A protein surface that mixes greasy side chains with long, charged ones poses an awkward problem: a binder must cover the former without stranding the latter away from water. The largely helical site considered here, on a stress-response A/B barrel domain-containing protein from Bacillota, was such a surface. All structures and effects below came from computation, not from measurement.

Target sequence: MKHIVLIKLKERTEENQSAVAGILKKMNVLTIPYVHSFYVGEDFLNSDRSYDVLLEVDLDKNDLEKYASNPFHLMIKKEFAPYMDHSVTIDVD

Starting nanobody: QVQLVESGGGLVQAGGSLRLSCAASGSISKTYITGWYRQAPGKQRELVAAISYRGFTAYADSVKGRFTLSRDNAKNTVYLQMNSLKPEDTAVYYCNVFSDGTYWGQGTQVTVSS

Residues are numbered sequentially along each chain, not by an antibody scheme. At the start, the binder's CDR1 lay against target Ala19, Ile23 and Lys26, and its Ile33 also reached Phe72 and Met75. CDR2 followed the target helix from Pro71 to Pro82, with framework Leu47 alongside on Phe72, while CDR3 met target Lys26 and Thr31. Each variant was compared with the baseline, the best design up to that point.

## Variant 1: Phe56→Gln

Binder Phe56, in CDR2, rested against target Lys78 and Glu79. Replacing it with glutamine was predicted to weaken binding sharply. The variant could not be placed reliably on the target, so its contacts were unknown. A flat ring can cover the hydrocarbon stems of lysine and glutamate, and a flexible amide probably could not do the same.

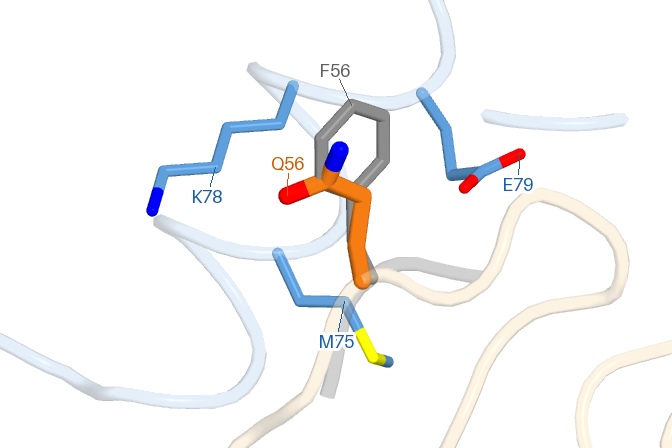
Phe56→Gln beside target Met75, Lys78 and Glu79, with the old side chain gray, the new one orange and target residues blue. Each close-up shows one of several predicted models, with close polar atoms joined by dashes; the text goes by what most predictions agree on, which may be fewer bonds.

## Variant 2: Ser99→Asp

In CDR3, binder Ser99 only grazed target Lys26. With aspartate there, predicted affinity rose, and this variant became the baseline. Asp99 remained at the fringe of Lys26, but neighboring binder Phe98 gained contact with target Leu30. A negative charge near the lysine may have helped, although no salt bridge appeared.

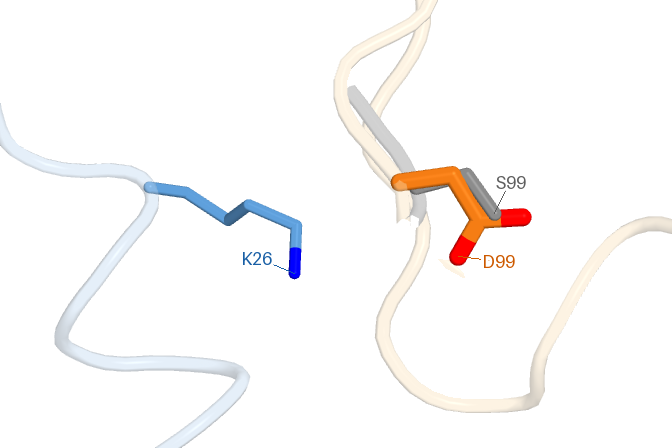
Ser99→Asp near target Lys26.

## Variant 3: Thr31→Ala

The binder's Thr31, in CDR1, nestled against target Ala19, Gly22 and Ile23 and hydrogen-bonded to Lys26 through both backbone and side chain. Alanine lowered predicted affinity. It kept no stable contact with the target, suggesting that threonine's compact pairing of a methyl for packing and a hydroxyl for hydrogen bonding suited this spot.

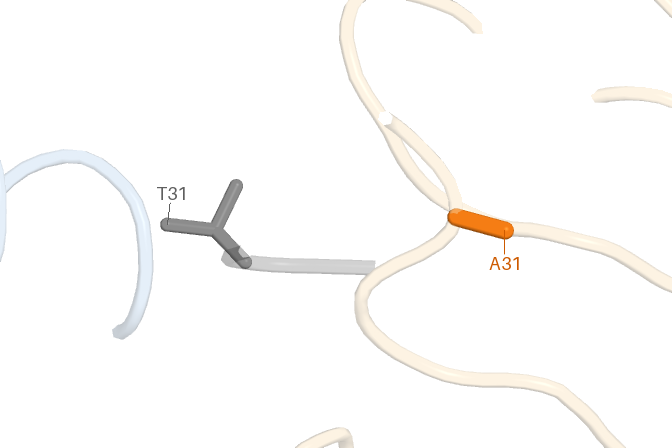
Thr31→Ala, with the old binder overlaid on the new pose and no target residue near enough to draw.

## Variant 4: Tyr53→Phe

Binder Tyr53, in CDR2, made a backbone hydrogen bond to target Glu79. Removing its hydroxyl was predicted to weaken binding. Phe53 hardly reached Glu79, and binder Phe98 lost target Leu30. Since the original bond came from the backbone, the tyrosine may have acted indirectly, by helping to position the loop.

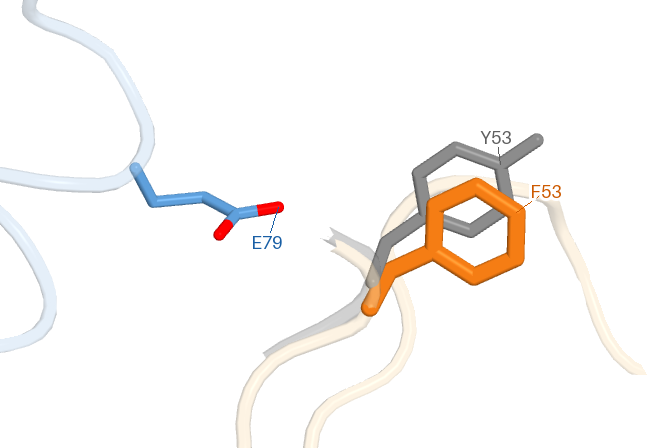
Tyr53→Phe next to target Glu79.

## Variant 5: Ile51→Phe

Binder Ile51, also in CDR2, just brushed target Met75. Predicted affinity fell steeply with phenylalanine, whose own contact with Met75 was equally faint. Elsewhere, binder Tyr37, Phe98 and Thr102 gained contacts with target Thr31, Phe72 and Leu30, respectively, while binder Thr31 lost Ala19, Ile23 and its side-chain hydrogen bond to Lys26. Position 51 usually faces into a nanobody's core, so the larger ring may have disturbed how the binder sat.

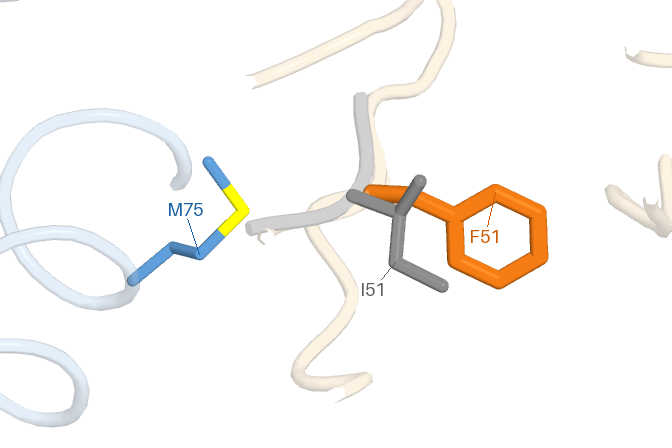
Ile51→Phe near target Met75.

## Variant 6: Phe56→Ile

Here a branched aliphatic side chain replaced the binder ring lying on target Lys78 and Glu79. The result was a large drop in predicted affinity. Ile56 kept both neighbors and added Met75, binder Arg54 formed a salt bridge with Glu79, and binder Phe98 reached Phe72. However, binder Thr31 lost Ala19, Ile23 and its side-chain bond to Lys26. Hydrophobicity alone seemed insufficient to keep both loops seated.

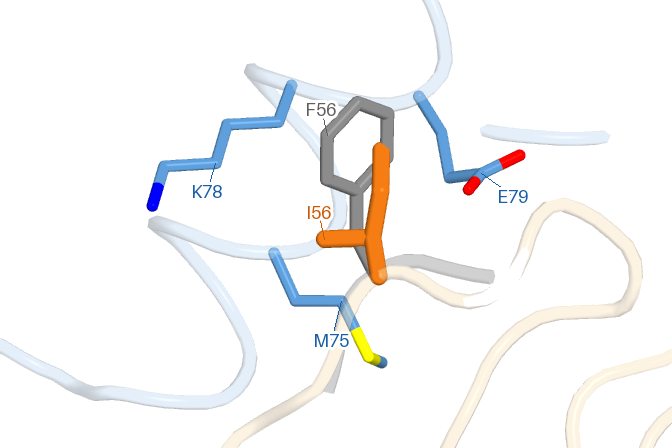
Phe56→Ile with target Met75, Lys78 and Glu79.

## Variant 7: Phe98→Leu

Binder Phe98, in CDR3, packed against target Lys26, Leu30 and Thr31. Leucine was predicted to strengthen binding, and it joined Asp99 in the baseline. Leu98 retained only Lys26, while binder framework residue Trp104 came to rest on target Leu30. The smaller side chain may have let the framework settle against this target loop, so that giving up direct contacts improved the overall fit.

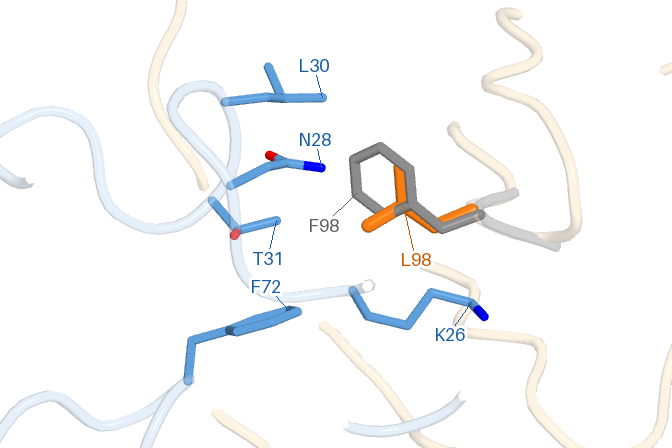
Phe98→Leu among target Lys26, Asn28, Leu30, Thr31 and Phe72.

## Variant 8: Tyr32→Ser

In CDR1, binder Tyr32 made only glancing contact with target Lys26. Serine reduced predicted affinity. Its own contact was similarly marginal, but binder Thr31 lost its side-chain bond to Lys26, Ser52 left target Met75, and Tyr53 lost its backbone bond to Glu79. The ring probably supported the loops that did the touching.

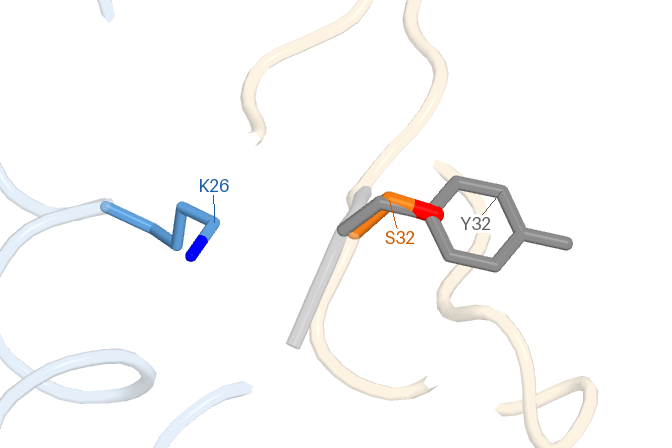
Tyr32→Ser near target Lys26.

## Variant 9: Arg54→Ile

Binder Arg54, in CDR2, lay along target Glu79 and Pro82 and made a backbone hydrogen bond to Glu79. Isoleucine was predicted to weaken binding greatly. It kept only the packing on Glu79. Binder Thr31 also lost Ile23 and its side-chain bond to Lys26, and framework Tyr37 lost its baseline contact with target Leu30. Arginine's reach and positive charge probably suited this acidic spot, whereas branching close to the backbone may have strained the turn.

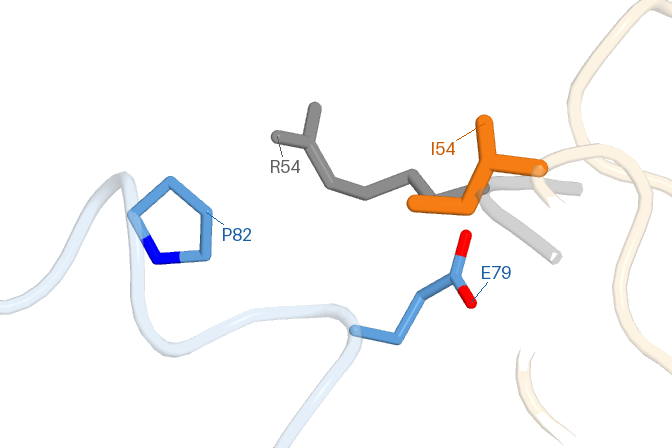
Arg54→Ile beside target Glu79 and Pro82.

## Variant 10: Lys30→Arg

The binder's Lys30, in CDR1, had no persistent contact with the target. Exchanging it for arginine left predicted affinity essentially unchanged, and the baseline kept lysine. Arg30 found no lasting partner either, as might be expected when one exposed positive side chain replaces another.

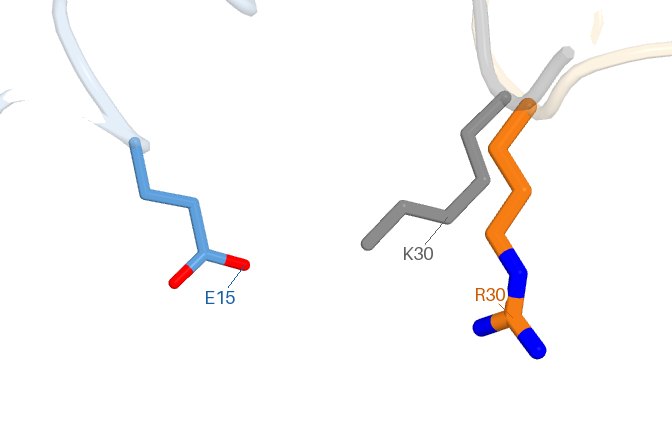
Lys30→Arg with target Glu15.

## Variant 11: Tyr53→Ser

This substitution kept a hydroxyl but removed the ring from binder Tyr53, whose backbone bonded to target Glu79. Predicted affinity fell. Ser53 bonded to Glu79 through its side chain instead, while binder Thr31 lost Ile23 and its hydrogen bonds to Lys26. Together with the phenylalanine result, this suggested that neither ring nor hydroxyl alone could stand in for tyrosine.

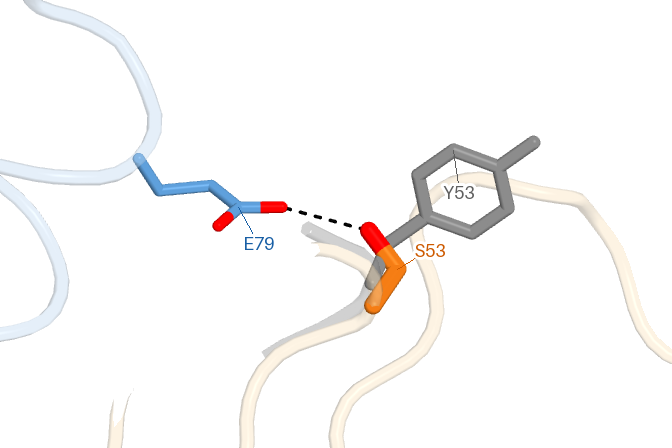
Tyr53→Ser next to target Glu79.

## Variant 12: Tyr59→Met

At the end of CDR2, binder Tyr59 skimmed target Pro71. Methionine made no appreciable difference to predicted binding and was not carried forward. It skimmed Pro71 in the same way, so this side chain probably contributed little to the interface.

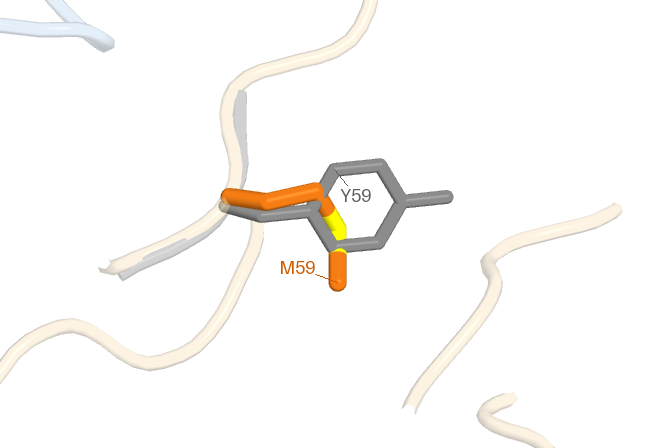
Tyr59→Met, with no target residue close enough to be shown.

## Variant 13: Phe56→Leu

Leucine was next to replace binder Phe56 over target Lys78 and Glu79. Binding was predicted to be much weaker. Leu56 packed on the same residues, yet binder Thr31 lost Ile23 and its hydrogen bonds to Lys26. Leucine branches farther from the backbone than isoleucine, so their shared outcome pointed to the missing flat ring more than to a particular branching pattern.

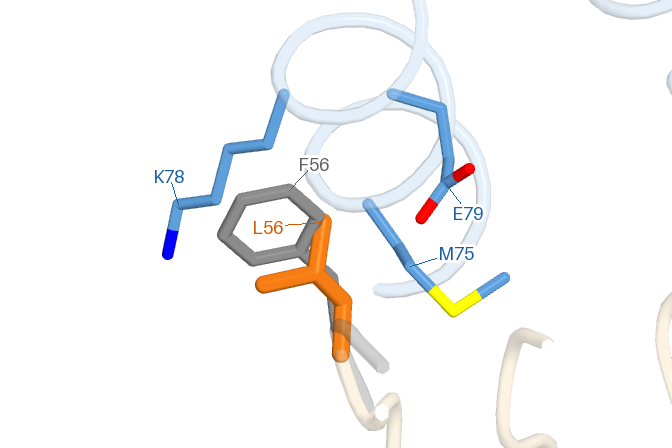
Phe56→Leu with target Met75, Lys78 and Glu79.

## Variant 14: Ser52→Arg

Binder Ser52, in CDR2, sat against target Met75 and Glu79 and hydrogen-bonded to the glutamate. With arginine, predicted affinity plunged, and no dependable bound arrangement emerged. Although arginine complements glutamate in charge, it was probably too large for a place where serine already lay against the helix.

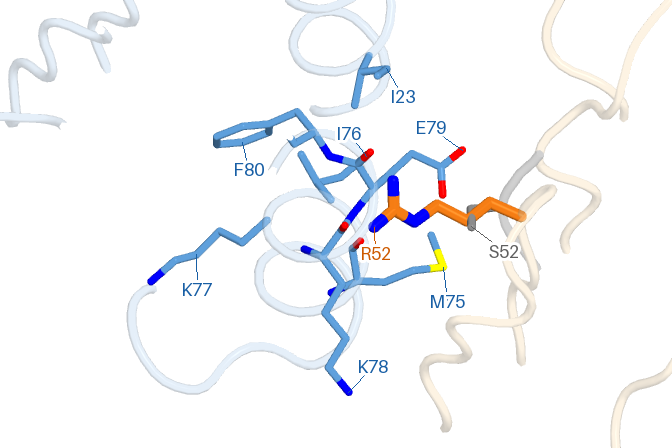
Ser52→Arg, with the variant overlaid on the earlier design's pose among target Ile23, Met75, Ile76, Lys77, Lys78, Glu79 and Phe80.

## Variant 15: Phe56→Ile

Isoleucine again replaced the binder ring on target Lys78 and Glu79, this time in the baseline containing Leu98. Once more, predicted affinity fell a long way. Ile56 added Met75 and binder Arg54 gained a salt bridge to Glu79, but binder Thr31 lost Ile23 and its bonds to Lys26. In both backgrounds, local gains apparently failed to offset the loosening of CDR1.

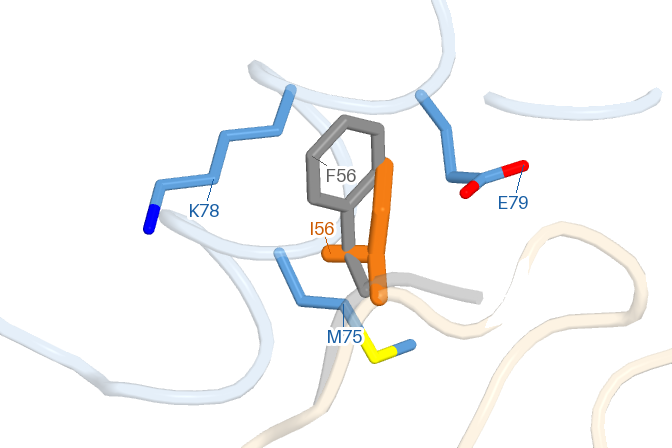
Phe56→Ile in the later baseline, with target Met75, Lys78 and Glu79.

## Variant 16: Thr31→Trp

Tryptophan replaced the binder threonine that fitted against target Ala19, Gly22 and Ile23 and bonded to Lys26. The substitution was predicted to weaken binding. Trp31 retained only a faint touch on Lys26. Binder Tyr37 moved from target Leu30 to target Thr31, binder Gln44 reached Pro33, and binder Arg54 formed a salt bridge with Glu79, while Tyr53 lost its backbone bond there. The bulky ring seemed to displace the binder; with alanine also disfavored, this spot appeared to need a close match in size and polarity.

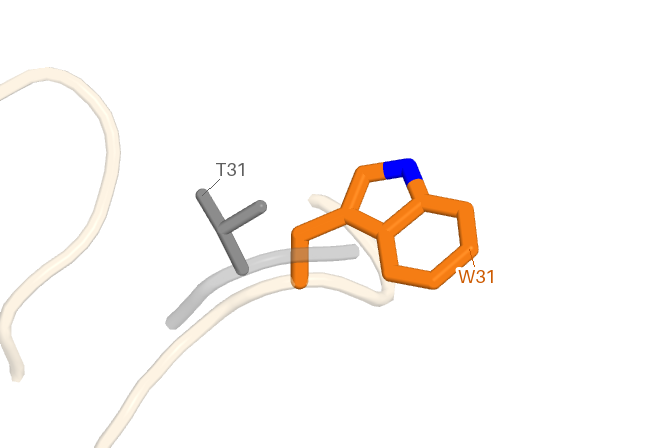
Thr31→Trp, with the old binder superimposed on the new pose and no target residue within drawing range.

## Variant 17: Arg54→Ala

Alanine shortened binder Arg54, which packed on target Glu79 and Pro82 and bonded to Glu79 through its backbone. Predicted affinity declined, though less than with isoleucine. Ala54 scarcely met Glu79, binder Ser52 lost its packing on that residue, and the backbone bonds from binder Tyr53 to Glu79 and binder Thr31 to Lys26 disappeared. Alanine presumably gave up arginine's reach and charge without adding isoleucine's awkward branching.

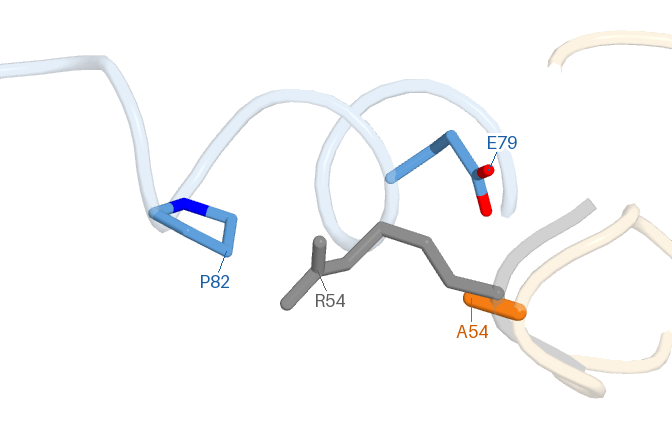
Arg54→Ala beside target Glu79 and Pro82.

## What the predictions favored

The best design was variant 7, carrying Ser99→Asp and Phe98→Leu. Its modelled interface was confident, and its predicted binding was far stronger than that of the starting nanobody.

Final sequence: QVQLVESGGGLVQAGGSLRLSCAASGSISKTYITGWYRQAPGKQRELVAAISYRGFTAYADSVKGRFTLSRDNAKNTVYLQMNSLKPEDTAVYYCNVLDDGTYWGQGTQVTVSS

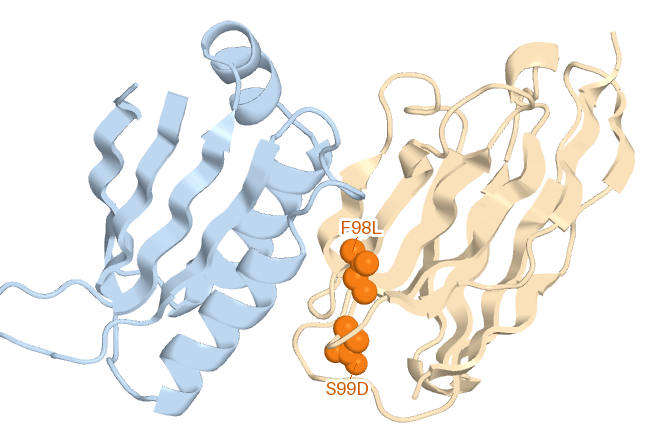
The final complex, with the target pale blue, the binder pale orange and side chains that differ from the start as orange spheres.

The predictions favored a binder that held both helical patches at once. Against target Ala19, Gly22, Ile23 and Lys26, they preferred a compact, hydrogen-bonding threonine at binder position 31, probably supported by Tyr32. Around target Glu79, they preferred a small serine at 52, tyrosine at 53, a long, positive arginine at 54 and phenylalanine's flat ring at 56. Binder Ile33, Leu47, Ala50 and Ala58 covered the nonpolar stretch formed by target Pro71, Phe72 and Met75, although these positions were never varied.

In CDR3, the predictions favored leucine at 98 and aspartate at 99 near target Lys26, with framework Tyr37 and Trp104 covering target Leu30. Binder positions 30 and 59 tolerated the substitutions tried. The changes to avoid were added bulk at 31, 51 or 52, trimming at 31, 32, 53 or 54, isoleucine at 54, and loss of the hydroxyl at 53 or the ring at 56. New contacts, even salt bridges, did not raise predicted affinity when they came at the cost of binder Thr31's hold on its helix.